# Shaping a minibinder against RecO

A loop glutamate on the DNA repair protein RecO places a negative charge beside a patch of helical leucines. This site, on RecO from an unclassified Candidatus Peregrinibacteria organism, is the target of an 88-residue minibinder. All structures and binding effects here are computed, and confirming them would take experiments.

Target sequence: MRNATVNCIILGHKNFGESDKLIFLYSEKTGKIKAIAKGSRKINSKFTGHLETLNFCTVELYFGPRNIIITEIISATSHFKHHENLEKLTAVLEVAKITNQLLFETQTVENLLSLIKKTIQSINATDKPNLISTSYTIKLLDLNGLMPDLKETQTSLPEKYKKFFHFLQTRPYKEIARIKIEPQENHYIQTTVENILQL

Starting binder: LEYLKGLSAKEFLEKMMQRIKLVFKRGQDFEKPEEELKLIEENIEKHGGTKFGEPLIKLKKIFIDFVRTGDLDLKAMRELTKEVKEKS

Co-folded model of the target and the binder:
Amino acid sequence: MRNATVNCIILGHKNFGESDKLIFLYSEKTGKIKAIAKGSRKINSKFTGHLETLNFCTVELYFGPRNIIITEIISATSHFKHHENLEKLTAVLEVAKITNQLLFETQTVENLLSLIKKTIQSINATDKPNLISTSYTIKLLDLNGLMPDLKETQTSLPEKYKKFFHFLQTRPYKEIARIKIEPQENHYIQTTVENILQL
Amino acid sequence: LEYLKGLSAKEFLEKMMQRIKLVFKRGQDFEKPEEELKLIEENIEKHGGTKFGEPLIKLKKIFIDFVRTGDLDLKAMRELTKEVKEKS
Repeated sequence: MRNATVNCIILGHKNFGESDKLIFLYSEKTGKIKAIAKGSRKINSKFTGHLETLNFCTVELYFGPRNIIITEIISATSHFKHHENLEKLTAVLEVAKITNQLLFETQTVENLLSLIKKTIQSINATDKPNLISTSYTIKLLDLNGLMPDLKETQTSLPEKYKKFFHFLQTRPYKEIARIKIEPQENHYIQTTVENILQL
Repeated sequence: LEYLKGLSAKEFLEKMMQRIKLVFKRGQDFEKPEEELKLIEENIEKHGGTKFGEPLIKLKKIFIDFVRTGDLDLKAMRELTKEVKEKS
């Protein structure tokens, strides 16, 4: 069985027995995959601090017959800066979770790593992190090829919201962060997105 | 952990939600989950008759599920966050 070095982003974690974690990661080489971090739940694990959600990592993988194993962490970089800010922390976690939810195993999405990095940077800088994470979800739906479902939903929407969804889908985060949105509009948009995702 | 003692129900909810989110983001476990749970249960006992009683019960469920699975129910956490803010 072969080893491979990949540049990836960590999307999430689950317990894997008493000593290990199952790590969800995305790389352009492998797409989204699950890999085991053996011993990561133990005190003094070599993985401590490196496999945080949305860290950009360079890792070595072993492709076993049933499981992929993370064997080495060559580098790890965190771009998120505001763990003390509850709304920003929530928004960045939602970016990770929606990415993990929408990608099929081994699926690749062109420019996804760059988009996630820009999203984290925008969440760091904004007073509207929830709007940025909503825009990310819409942009990812577009990149993931779900446009027919989104277009069908947009066809039934009032014209104001069709324009707003298109704006969130197509515009840079700097422009999106300037928008003023009323609570009832935010609720409608979020409910519509959740219905599209069947959450 | 000692800084969580003596907080109001609202302050406790906010601090605990932040702790859970951060532990999850880091891919970590609570070192002493039984002690964290005991604090949550003490807050339920103390504040169960207030407007924060039901939020505290929801926090307990989220905490237990996270400790068991290592995964965080972000929808439930988002709803709890909004509820705590609205009751302020």

The binder's first helix lies against that glutamate, target E52, and the leucines, L86, L89 and L93. Its fourth helix meets target E87, E94, K97 and E194. Each trial makes substitutions in the baseline, the best binder design so far.

## K21E, K25E and R26P

What happens when the first helix trades three basic residues for two glutamates and a proline?

Result: Predicted affinity is far lower, and no reliable complex emerges. Binder K25 and R26 originally form salt bridges with target E52, while K21 lies across the leucines. Charge repulsion and a proline-distorted helix are both plausible causes.

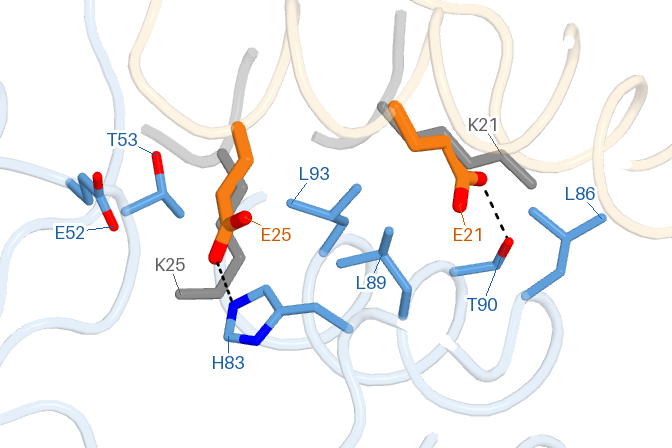
K25E and K21E near target E52, T53, L89 and L93, with old side chains gray, new ones orange and target residues blue. In every panel, a dashed line is a polar contact in that particular model; the text follows the consensus of the predictions, so the two can differ.

## R26L, D71W and L74R

How does the binder fare with two charged residues made hydrophobic and a fourth-helix leucine made basic?

Result: It is a much poorer predicted binder, with no dependable placement. The substitutions remove salt bridges from binder R26 to target E52 and from binder D71 to target K97. Arginine may also fit badly where binder L74 rests against target L93, E94 and the positive K97.

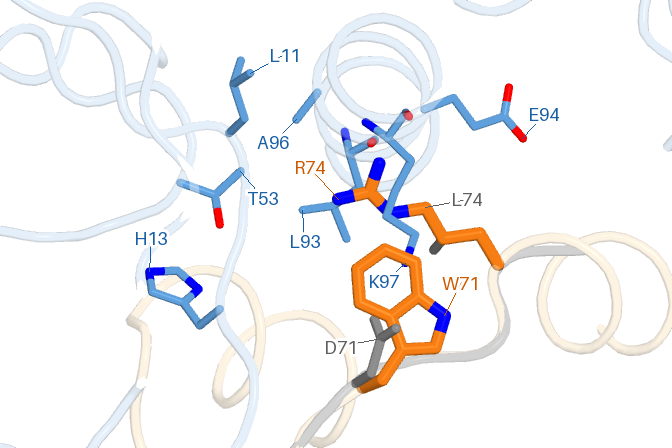
D71W and L74R, overlaid on the baseline pose, near target L93, E94 and K97.

## R26L, G27I and T69R

What follows from hydrophobic residues where the first helix ends, plus arginine in the third helix?

Result: The set is predicted to weaken binding greatly. Leucine cannot keep the salt bridge to target E52, and isoleucine may strain the loop at binder G27. In the baseline, binder T69 shares a backbone hydrogen bond with target N15, but the variant's pose is too uncertain to show its fate.

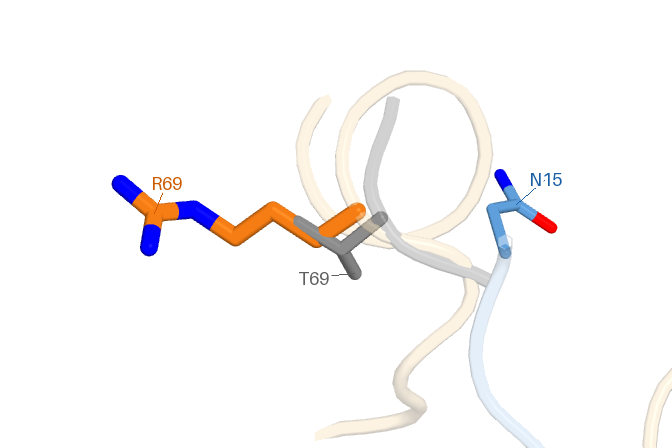
T69R, overlaid on the baseline pose, beside target N15.

## G27Y and D71Y

What do tyrosines do at these two loop positions?

Result: Predicted affinity is much lower, and the binder's placement is unresolved. Binder G27 only grazes target H13 and K21, so there may be little room for a ring. Tyrosine at binder position 71 also lacks the charge that pairs with target K97.

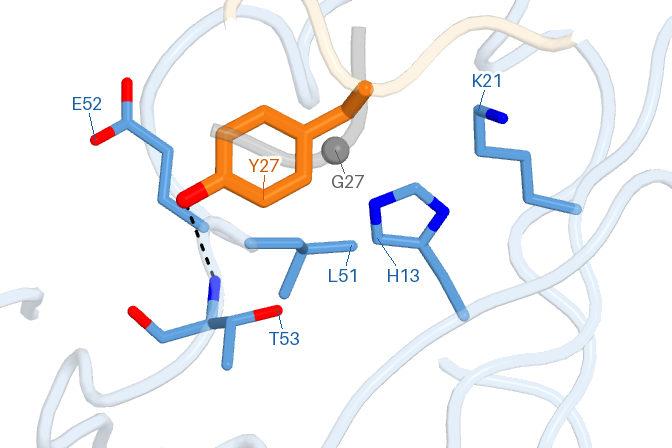
G27Y near target H13, K21 and E52.

## K25M, R26Y and Q28E

How does binding respond to methionine and tyrosine in the first helix, with glutamate in the following loop?

Result: This is a better predicted binder, and it becomes the baseline. The salt bridges to target E52 disappear, though binder Y26 still leans on that residue. Binder M25 keeps the backbone hydrogen bonds to target T53 and nestles against L54, H83 and L93, suggesting that a flexible, nonpolar chain suits this spot. Binder E28 makes no lasting contact, while binder E14 and M17 now reach target L86. No single substitution can take the credit.

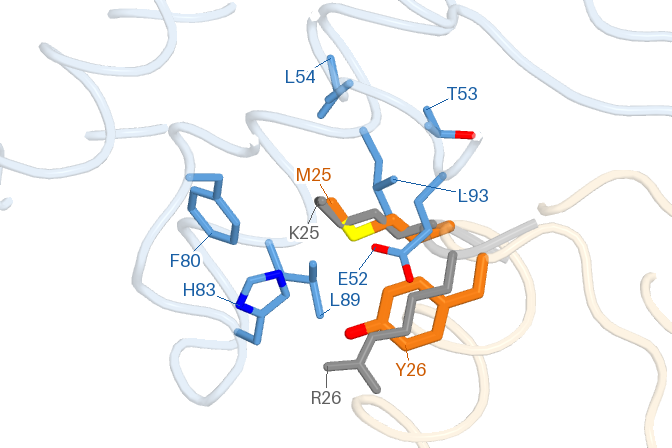
K25M and R26Y among target E52, T53, L54, H83 and L93.

## Q18R, D29Y and L74I

What comes of a first-helix arginine, a loop tyrosine and a fourth-helix isoleucine?

Result: Together they are predicted to weaken binding sharply. Binder R18 retains the hydrogen bond to the target H83 backbone, and binder I74 keeps leucine's partners. The likeliest cost lies at binder position 29, where tyrosine merely rests on target R41, giving up aspartate's salt bridge to it and hydrogen bond to target N15.

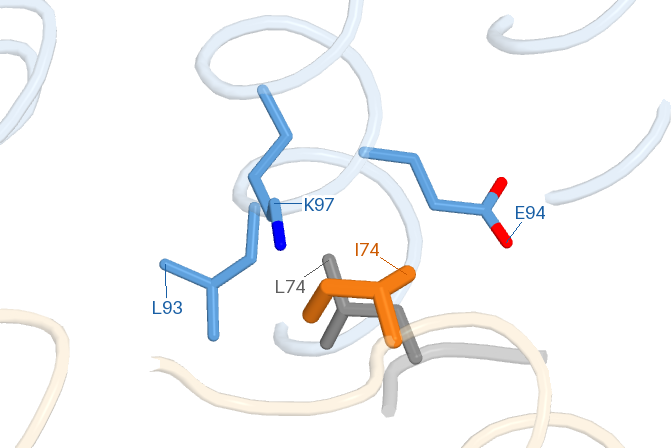
L74I beside target L93, E94 and K97.

## Y26F, L72A and R78M

What is the effect of removing a hydroxyl, shortening a loop leucine and neutralizing a fourth-helix arginine?

Result: The variant is a far poorer predicted binder and has no trustworthy pose. Methionine cannot reproduce the salt bridges from binder R78 to target E94 and E194, a plausible cause. Binder Y26 touches target E52 and the binder L72 backbone bonds to target K97, so those substitutions may matter too.

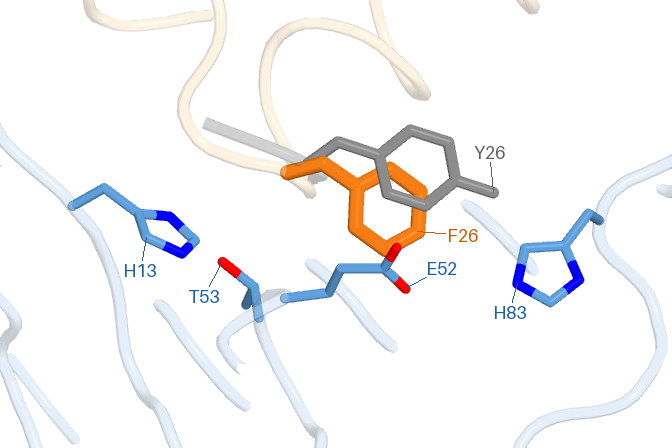
Y26F, overlaid on the baseline pose, near target E52 and H83.

## Y26N and D29S

How do small, neutral polar residues perform at the end of the first helix and just beyond?

Result: Predicted affinity is about unchanged, and the baseline stays. Binder N26 still touches target E52 and adds a backbone hydrogen bond to target K21. Binder S29 loses hold of target N15 and R41, and binder M25 leaves target L54. Gains and losses may cancel, or the R41 salt bridge may be dispensable, which would point to tyrosine's bulk or its companion substitutions in the D29Y trial.

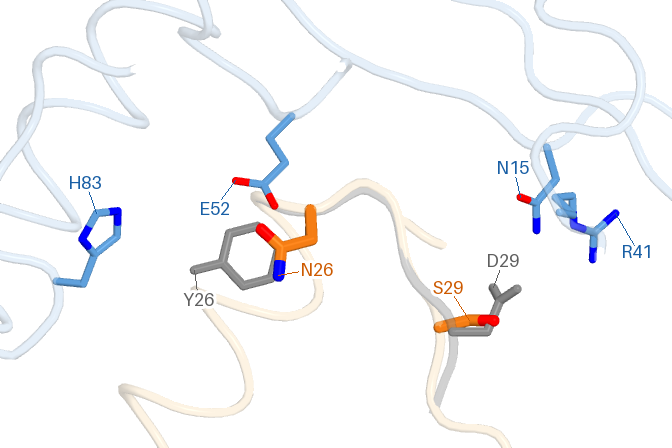
Y26N and D29S near target N15, R41 and E52.

## L22I, D71Q and L72V

What happens when two leucines become beta-branched and a loop aspartate becomes glutamine?

Result: Predicted affinity falls far lower, with no convincing bound arrangement. Glutamine forfeits the salt bridge to target K97. Branching close to the backbone could also disturb the fit of binder position 22 against target H83 and L89, or the backbone bond from binder position 72 to target K97.

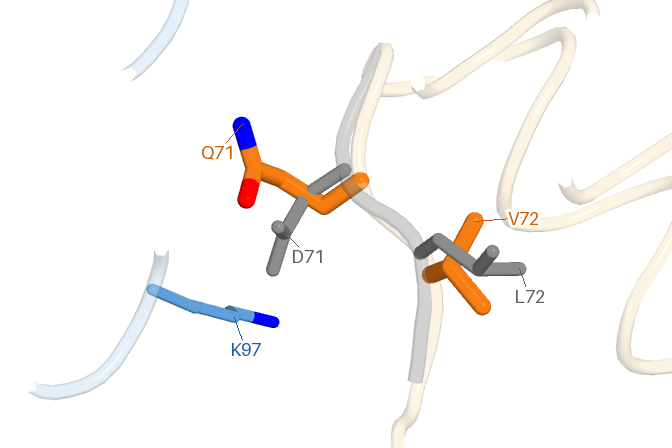
D71Q and L72V, overlaid on the baseline pose, beside target K97.

## Y26R and T81I

What does restoring the first-helix arginine do alongside a fourth-helix isoleucine?

Result: The pair is predicted to strengthen binding and is carried forward. Binder R26 regains the salt bridge to target E52 while still lying against it. Binder I81 contacts target L86 as threonine does, but offers a more hydrophobic surface, and binder K21 settles against target T90. Either substitution could explain the gain.

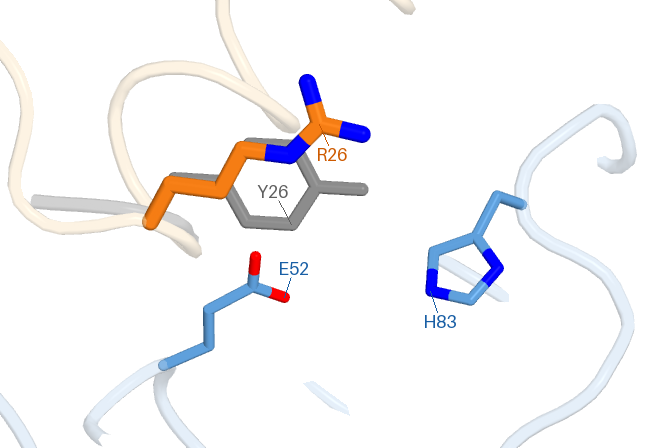
Y26R near target E52 and H83.

## E14K, K21Y and M25D

How does the first helix respond to a charge reversal, an aromatic ring and an aspartate?

Result: A much poorer predicted binder emerges. Binder D25 puts negative charge near target E52 and loses methionine's contacts with target L54 and H83. Repulsion there would also fit the K25E trial. Binder Y21 still covers the leucines, but binder K14 scarcely reaches target L86, and binder L22 parts from target H83 and L89.

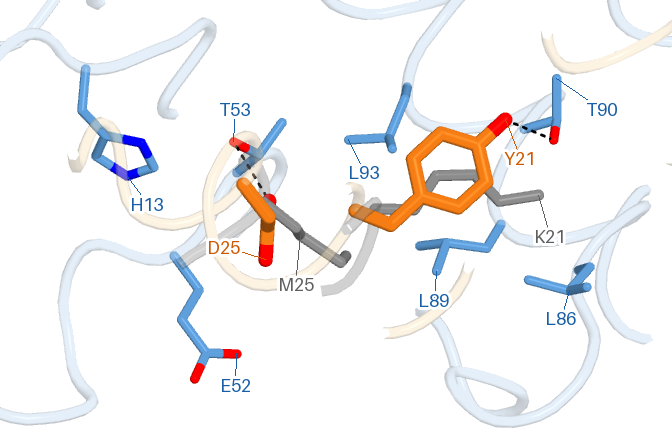
M25D and K21Y near target E52, L86, L89 and L93.

## L22Y and K85Y

What changes with a tyrosine in each of the first and fourth helices?

Result: These substitutions are predicted to weaken binding severely. Binder Y22 touches target H83 but loses L89, and nearby contacts shift, perhaps because the ring fits poorly. Binder Y85 finds no stable partner, whereas lysine forms a salt bridge with target E87.

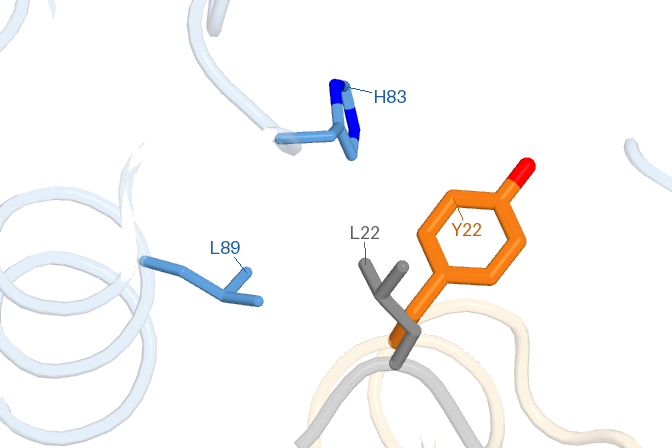
L22Y beside target H83 and L89.

## K21L, E36D and G70N

What follows from a first-helix leucine, a shorter second-helix acid and a loop asparagine?

Result: Predicted affinity is higher, and all three join the baseline. Binder L21 gives up lysine's hydrogen bonds to target L86 and T90 but stays against L89 and L93, possibly avoiding the cost of burying a charge. Unlike glycine, binder N70 contacts target N15 and hydrogen-bonds to its backbone. Binder position 36 has no consistent target contact either way, so the other two seem likelier contributors.

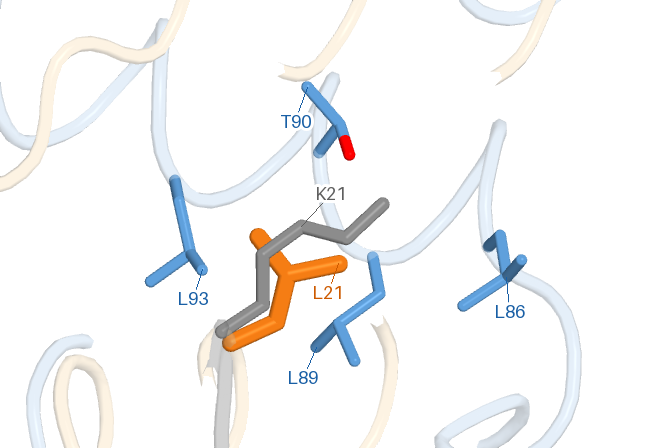
K21L among target L86, L89, T90 and L93.

## L22M, R26P and R78K

How do methionine and proline in the first helix combine with lysine in the fourth?

Result: The combination is a poorer predicted binder. Binder M22 keeps leucine's partners, but P26 loses the salt bridge to target E52, despite gaining a backbone bond to target K21. Binder K78 fails to maintain the bridges to target E94 and E194, suggesting that arginine's reach and broad charged tip matter. Binder N70 also lets go of target N15.

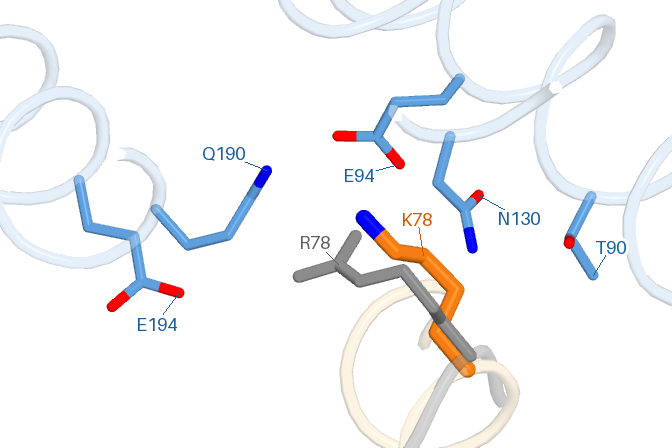
R78K near target E94, N130 and E194.

## E14N, L21N and L72F

What do two first-helix asparagines and a loop phenylalanine bring?

Result: Predicted affinity is lower. Binder N14 largely withdraws from target L86, and binder M25 loses target H83. Binder N21 still meets target L89 and L93, and binder F72 keeps the backbone bond to target K97, so contacts explain only part of the outcome. A polar amide may suit the leucine patch less well.

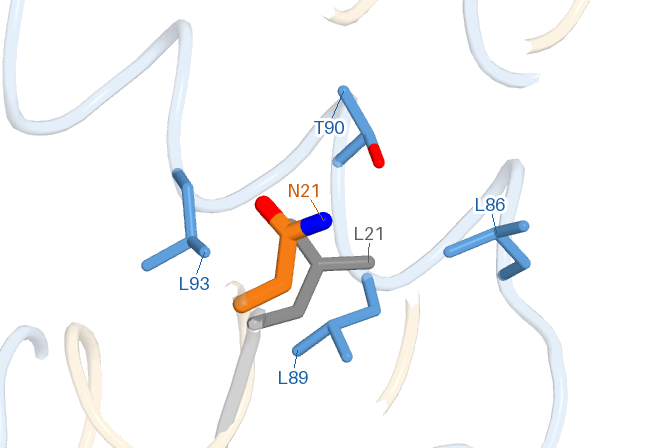
L21N among target L86, L89, T90 and L93.

## What RecO wants from a binder

The best design overall carries K21L, K25M, Q28E, E36D, G70N and T81I, with R26 restored. Its predicted affinity is far higher than the starting binder's, and its interface is modelled with confidence.

Final binder: LEYLKGLSAKEFLEKMMQRILLVFMRGEDFEKPEEDLKLIEENIEKHGGTKFGEPLIKLKKIFIDFVRTNDLDLKAMRELIKEVKEKS

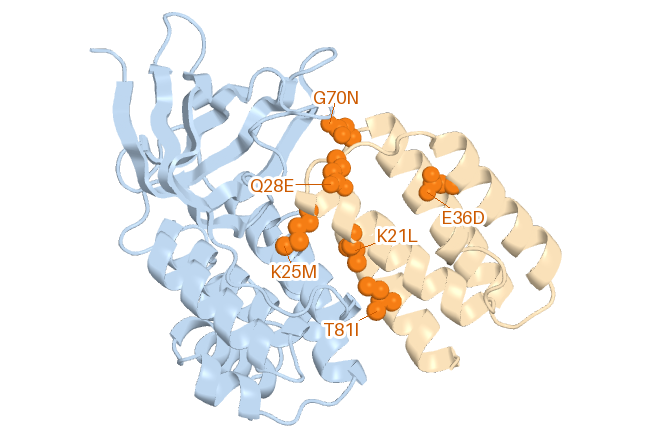
The final complex, with the target pale blue, the binder pale orange and side chains that differ from the start as orange spheres.

The predictions favor a nonpolar center, with binder L21, L22, F24, M25, L74 and I81 covering target H83, L86, L89 and L93. The backbone of binder M25 anchors this region to target T53.

Around that center they favor complementary charges: binder R26 for target E52, binder D71 for target K97, binder R78 for target E94 and E194, and binder K85 for target E87. Asparagine at binder position 70 adds a hydrogen bond to target N15, while the pairing of binder D29 with target R41 appears more negotiable.

The predictions argue against acids at binder positions 21 and 25, bulky replacements for G27, tyrosine at 22 or 29, and giving up D71 or R78. Because every trial combines substitutions, these preferences for individual positions remain inferences.